The target is human Mucin-6 (MUC6).

Target sequence: GHCSLEGGSFVTTFDARPYRFHGTCTYILLQSPQLPEDGALMAVYDKSGVSHSETSLVAVVYLSRQDKIVISQDEVVTNNGEAKWLPYKTRNITVFRQTSTHLQMATSFGLELVVQLRPIFQAYVTVGPQFRGQTRGLCGNFNGDTTDDFTTSMGIAEGTASLFVDSWRAGNCPAALERETDPCS

Starting minibinder sequence: DTLRKLARVLYWLAVVLMWEAERAFEAGNFEEAFRLAEEAGELIEYAIKFAEEAIKEGDTDPETEELLKEAEKLAKEVERFIAKVAEEL

Computed backbone of the complex, before any changes:
Amino acid sequence: GHCSLEGGSFVTTFDARPYRFHGTCTYILLQSPQLPEDGALMAVYDKSGVSHSETSLVAVVYLSRQDKIVISQDEVVTNNGEAKWLPYKTRNITVFRQTSTHLQMATSFGLELVVQLRPIFQAYVTVGPQFRGQTRGLCGNFNGDTTDDFTTSMGIAEGTASLFVDSWRAGNCPAALERETDPCS
Amino acid sequence: DTLRKLARVLYWLAVVLMWEAERAFEAGNFEEAFRLAEEAGELIEYAIKFAEEAIKEGDTDPETEELLKEAEKLAKEVERFIAKVAEEL
């Protein structure tokens, strides 16, 4: 299964359902019982232009009980808050520079992440077949049916991307200066 | 600027850890909630230190001051959360 985070805020789910959203928050891309240690993949979005409606990916986070990996658009890679140089390896995870413009996080549990650093920060999530029907988050449920890919964190299938995306916010989006708002829904 | 960039990553991670700590608290896992919140607090203190150091070294980017303000606000929220969790331990 393949999920992509491209351009400003374009997403294509594991079931190939495309959508766009605008938000400045951290969102859950993927949760699954197939990820060890309560693992989750998350995406951080921020403003990308003069318009408040223009947002883009600025970081990808893999969070589990053992590893808390951040890969930022500025090529900063950390685990558990400590900067790491590449290649970086744990028991189950390897992060390395795939090309001059791409980083890759490979895992032993069927998750692969490729991050394009330039010209635009983008992410590509690949999961093995064991994840079929067992995912939730912005990448959808991977059940082969696009009609319920917009399933919220409460288990409700929505017809619009905005309600679906809003339900997957992870964190108190910063109550920043008045020009920054909670993510759109 | 390297200091601002690292501070921002540490801040983002602290936000995520606090989200996890709140989820653990809601699930009744108070020891885990406490541990995650303490870790978030440590990351926030480093983020503040690096943002302040960037400003001291001449970083005039308004994003750095905004990050410092947000990190200081989050630090206070973490302190209040830790106190709340400690009542359950």

All structures and effects on binding described here are predicted by computation, and none has been measured.

The first variant puts methionine in place of Val16, on the binder's first helix, and leucine in place of Phe50, on its second. It scores about level with the starting design, which is kept. Val16 already rests against the target's Thr26, Met42 and Leu63, and the longer methionine also reaches Val61. Position 50 makes no lasting target contact with either side chain. Valine may already cover this mostly nonpolar patch well enough.

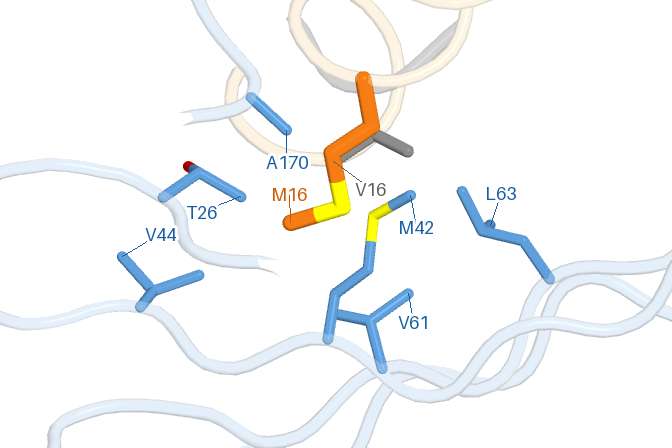
Methionine (orange) in place of Val16 (gray), with target residues in blue, including Thr26, Met42, Val61 and Leu63. These views use one predicted model apiece and draw its polar contacts as dashes; the description keeps to bonds found in a majority of the models.

Tryptophan in place of Phe50, tried alone, probably weakens binding in the prediction. Unlike phenylalanine, tryptophan has a ring that can donate a hydrogen bond, and it forms one with the backbone of the target's Gly81. However, the binder shifts, and its Lys5, Trp12 and Trp19 lose contact with the target's Asp74, Val58 and Ala170, respectively. The new bond may not repay that disturbance, and the mutation is dropped.

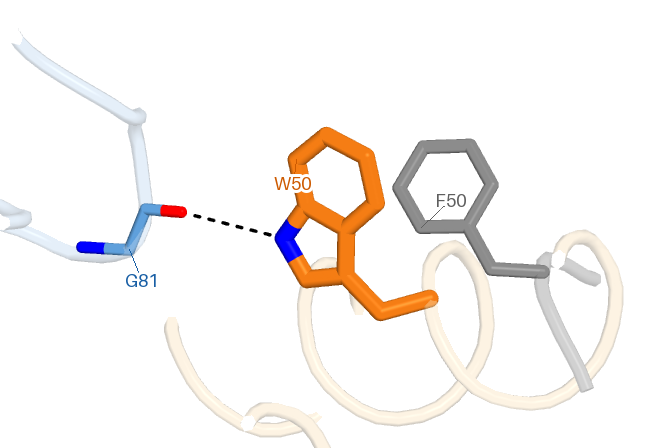
Tryptophan in place of Phe50, with the target's Gly81.

Next come phenylalanine in place of Tyr46 and leucine in place of Phe50, a turn apart on the second helix. This variant scores far above the starting design and becomes the best design so far. Neither position holds a steady contact with the target before or after, so the contacts do not explain the gain. Better packing within the binder is one possibility, but neither mutation can be credited alone.

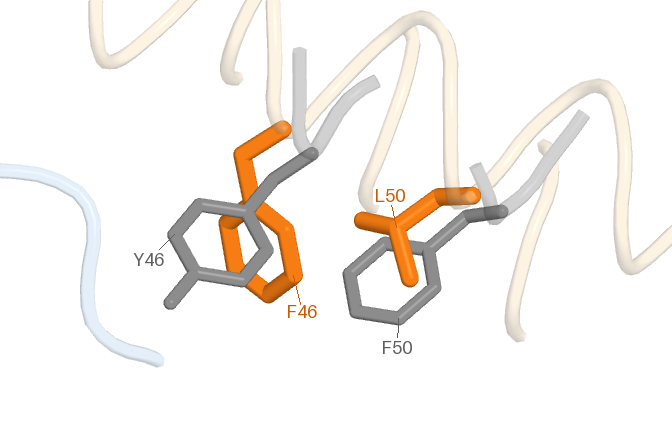
Phenylalanine in place of Tyr46 and leucine in place of Phe50, with no target residue near enough to show.

On that background, tyrosine goes in place of Arg23 on the first helix, and tyrosine in place of Phe46. Predicted binding is essentially unchanged, and neither mutation is kept. Position 23 engages the target in neither form, Tyr46 only grazes the target's Gly81, and the binder's Leu13 loses contact with target Lys68. The result cautions against attributing the previous gain to Phe46 alone.

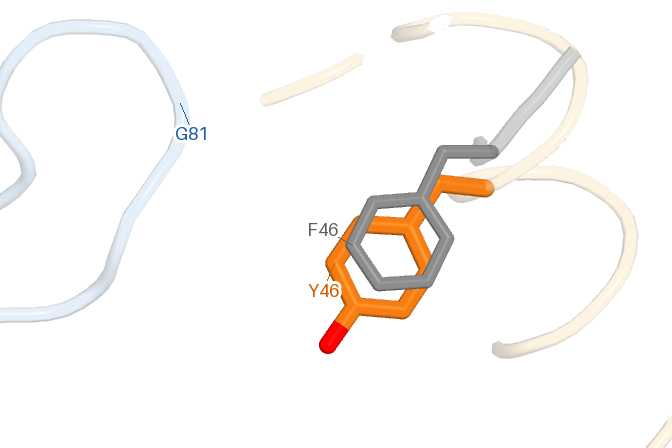
Tyrosine in place of Phe46, with the target's Gly81.

A variant with tyrosine in place of Phe46 and arginine in place of Leu50 underperforms the best design so far in silico and is set aside. Neither position has a persistent target contact in either design, leaving no direct explanation. Since the previous variant tolerates Tyr46, suspicion falls on Arg50, whose charge may be unwelcome where a nonpolar side chain could support the binder's fold.

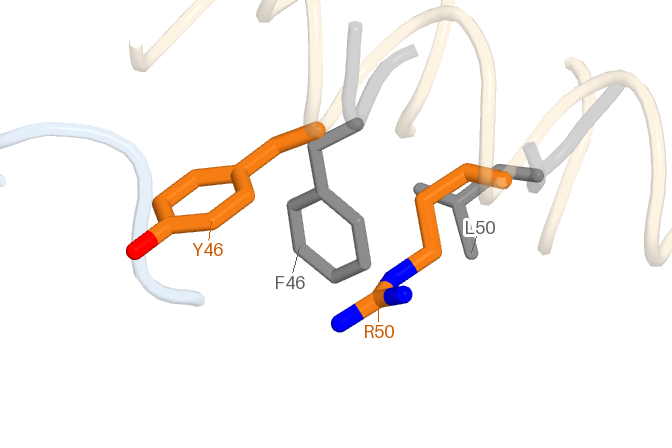
Tyrosine in place of Phe46 and arginine in place of Leu50, with no target residue close enough to draw.

Tyrosine in place of Ala24, a single mutation on the first helix, is predicted to strengthen binding. The small alanine makes no steady target contact, whereas tyrosine reaches out to hydrogen-bond with the target's Arg65. The binder's Glu32 also gains a salt bridge to that arginine. These polar links plausibly account for the improvement, and Tyr24 joins Phe46 and Leu50 in the best design so far.

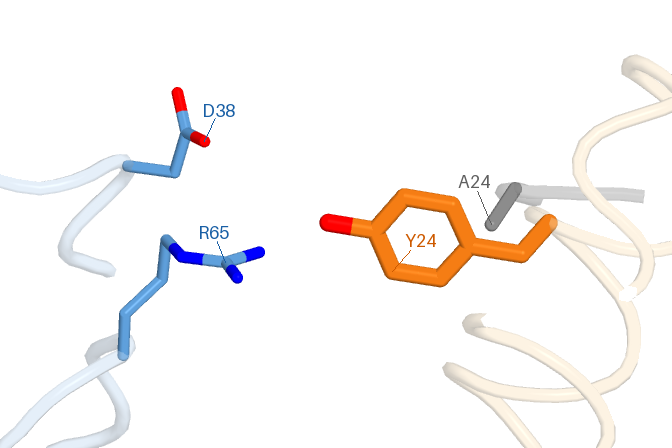
Tyrosine in place of Ala24, with the target's Asp38 and Arg65.

With tyrosine in place of Trp19 and tyrosine in place of Glu20, both on the first helix, the design is expected to be a weaker binder, and the pair is discarded. Trp19 spreads its double ring across the target's Ile28, Met42, Ala170 and Gly171, while the smaller tyrosine retains only Ile28 and Ala170. Tyr20 settles against target Met42 and Leu63, where Glu20 merely brushes Leu63. The salt bridge from binder Glu32 to target Arg65 also disappears. Lost coverage at position 19 may outweigh the added packing at position 20, though the two are not tested separately.

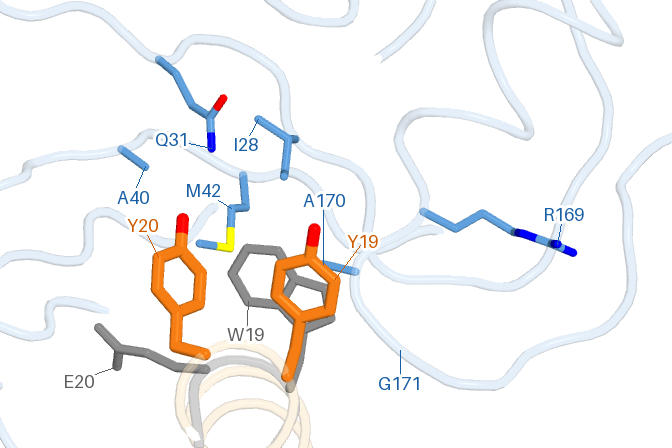
Tyrosines in place of Trp19 and Glu20, with target residues including Ile28, Met42, Ala170 and Gly171.

The next variant combines glutamine in place of Arg8, alanine in place of Tyr24 and tyrosine in place of Phe46. It comes out about even with the best design so far, which stays. Position 8, on the first helix, has no stable target partner either way, and Tyr46 makes only glancing contact with target Gly81. The hydrogen bond and salt bridge to target Arg65 vanish, but so does a close approach between that arginine and the binder's like-charged Arg35. The binder's Leu17 and Glu20 also gain packing against target Leu63, so gains and losses may cancel.

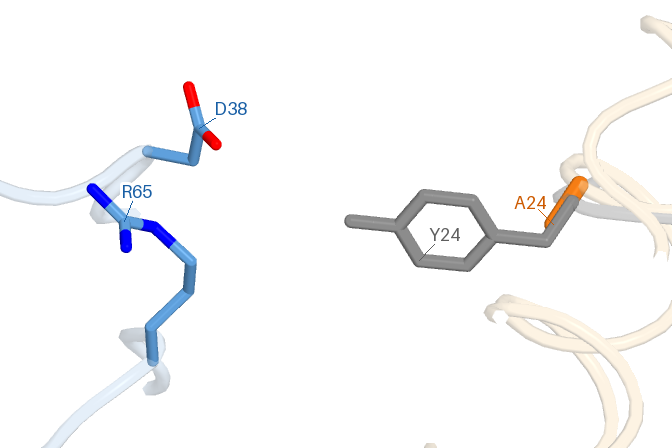
Alanine in place of Tyr24, with the target's Asp38 and Arg65.

Tryptophan in place of Tyr11, again with alanine in place of Tyr24 and tyrosine in place of Phe46, leaves the prediction much the same and is not adopted. Neither ring at position 11, on the first helix, holds on to the target. Once more the hydrogen bond from position 24 to target Arg65 is lost while binder Leu17 and Glu20 close in on target Leu63. Tyr24, helpful when introduced, appears dispensable in these combinations.

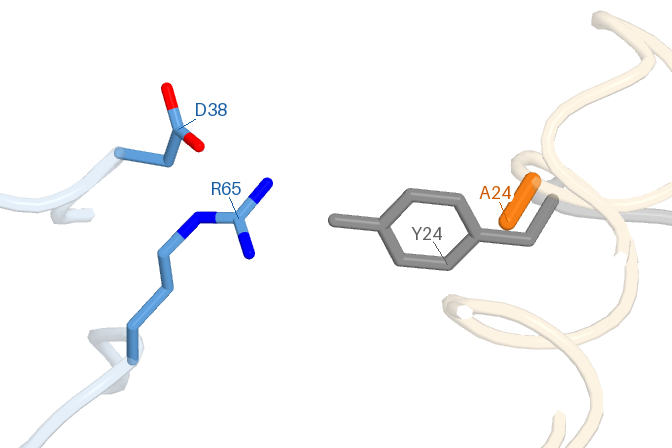
The target's Asp38 and Arg65, shown with alanine in place of the binder's Tyr24.

Alanine in place of Tyr24 is then paired with arginine in place of Phe46, and this variant comes out slightly ahead in the prediction. Where phenylalanine has no steady target contact, the long, positively charged arginine forms a salt bridge with Glu82 and a hydrogen bond to the backbone of Gly81, both in a target loop. Position 24 gives up its bond to target Arg65, and binder Glu20 gains packing against target Leu63. Arg46 is the likelier source of the small gain, although it is not isolated. This becomes the best design so far, carrying Ala24, Arg46 and Leu50.

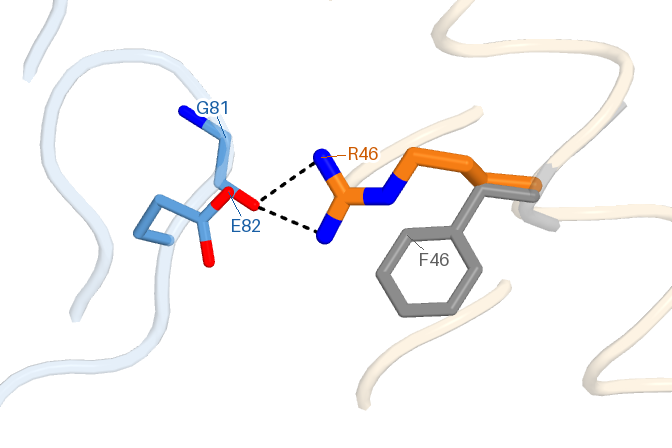
Arginine in place of Phe46, with the target's Gly81 and Glu82.

Leucine in place of Arg23, together with tyrosine in place of Arg46, scores slightly below that design and is not kept. Position 23 again has no lasting target contact. Tyrosine cannot form the salt bridge to target Glu82 and only skims Gly81, and binder Val16 loses its contact with target Leu63. A new salt bridge between binder Glu39 and target Lys68 may soften these losses.

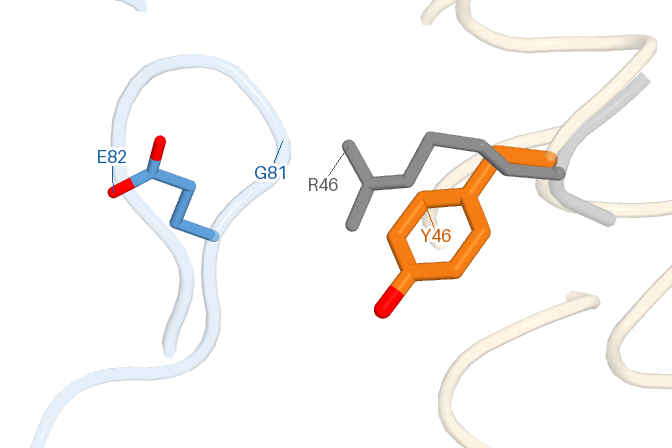
Tyrosine in place of Arg46, with the target's Gly81 and Glu82.

Another variant has arginine in place of Thr2 near the binder's amino terminus, serine in place of Val15 on the first helix, and tyrosine in place of Arg46. It is expected to be a far weaker binder and is rejected. Arg2 gains a salt bridge to target Glu75, and Ser15 trades valine's packing against target Gly171 for a hydrogen bond to the backbone of Asn172. But Arg46's bonds are gone and the binder changes position, with its Val9 leaving target Val76 and Thr78 for Val77, and its Val16 leaving target Leu63. No single mutation can be blamed, but the added polar contacts seem a poor exchange for the original nonpolar fit.

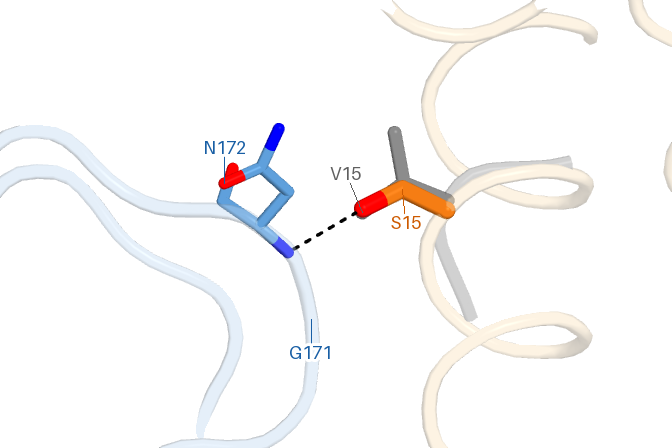
Serine in place of Val15, with the target's Gly171 and Asn172.

Tyrosine in place of Arg46, with arginine in place of Glu70 on the third helix, performs about as well in silico as the best design so far, which is retained. Position 46 loses its links to target Gly81 and Glu82. Meanwhile Arg70 forms a salt bridge with target Asp46, where glutamate has no steady partner, and binder Arg8 pairs with target Asp74. These charge pairs may offset both the loss of Arg46 and some reduced packing by the binder's Trp12 and Trp19.

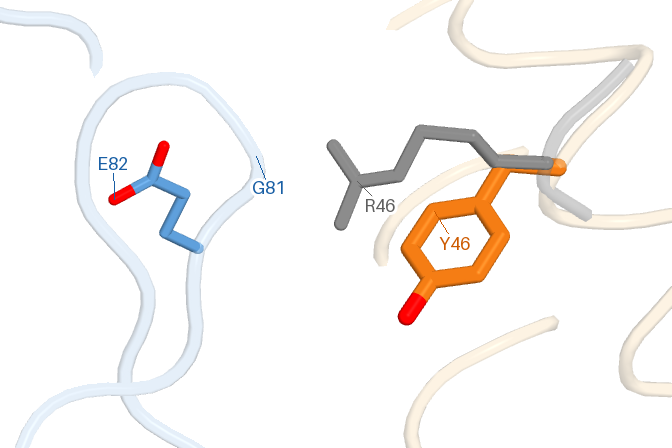
The target's Gly81 and Glu82, shown with tyrosine in place of the binder's Arg46.

Phenylalanine in place of Trp19, combined with tyrosine in place of Arg46, is predicted to weaken binding, so neither is carried forward. Like tyrosine at position 19, phenylalanine keeps the target's Ile28 and Ala170 but loses Gly171. Tyr46 replaces arginine's bonds with a faint touch on target Gly81. Both mutations may contribute, yet both variants that shrink Trp19 come out behind, which suggests that this site prefers the larger ring.

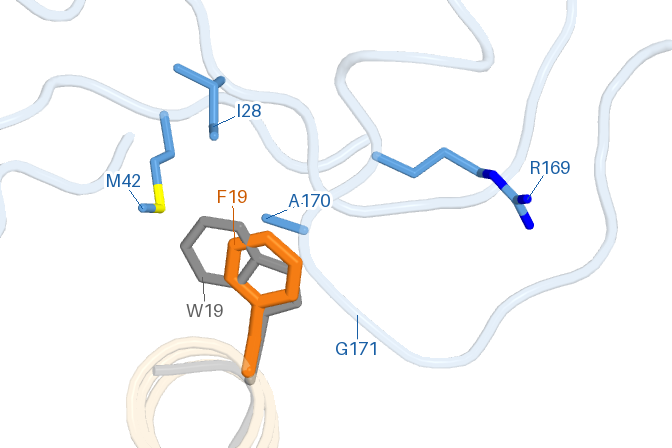
Phenylalanine in place of Trp19, with target residues including Ile28, Ala170 and Gly171.

The best design overall is the one that introduces Arg46. It differs from the start only by arginine in place of Tyr46 and leucine in place of Phe50. It scores far above the starting design, and its interface is predicted with confidence.

Final sequence: DTLRKLARVLYWLAVVLMWEAERAFEAGNFEEAFRLAEEAGELIERAIKLAEEAIKEGDTDPETEELLKEAEKLAKEVERFIAKVAEEL

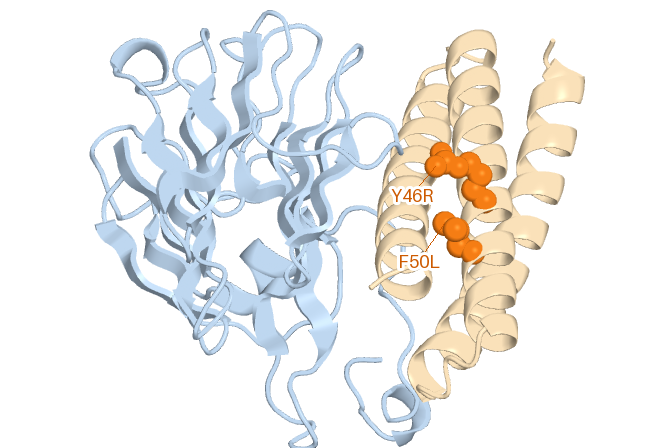
The final complex, with the target in pale blue, the binder in pale orange and the changed side chains, Arg46 and Leu50, as orange spheres.

Against this target, the predictions favor a first helix that presents a largely nonpolar face. Aliphatic side chains suit the target's strands: binder Val9 lies against Val70, Val76 and Thr78, binder Val16 against Thr26, Met42 and Leu63, and binder Leu13 and Leu17 along Lys68. Large aromatic rings cover broader patches, with Trp12 on the target's Val44, Val58 and Ala59, and Trp19 on its Ile28, Ala170 and Gly171. The binder's Leu10 and Val15 meet the target's loop residues Gly81 and Gly171, respectively, while its Lys5 and Glu20 lean on target Asp74 and Leu63.

On the second helix, the predictions modestly favor arginine at position 46, where it can reach the target's Gly81 and Glu82. Leucine at position 50 is present in every improved design despite having no steady target contact, and tyrosine at position 24 offers an optional link to target Arg65. The predictions argue against smaller rings at position 19, serine at position 15 and arginine at position 50, though each is tried only alongside other mutations, and probably against tryptophan at position 50. They favor new hydrogen bonds and salt bridges only when the first helix stays seated on the target.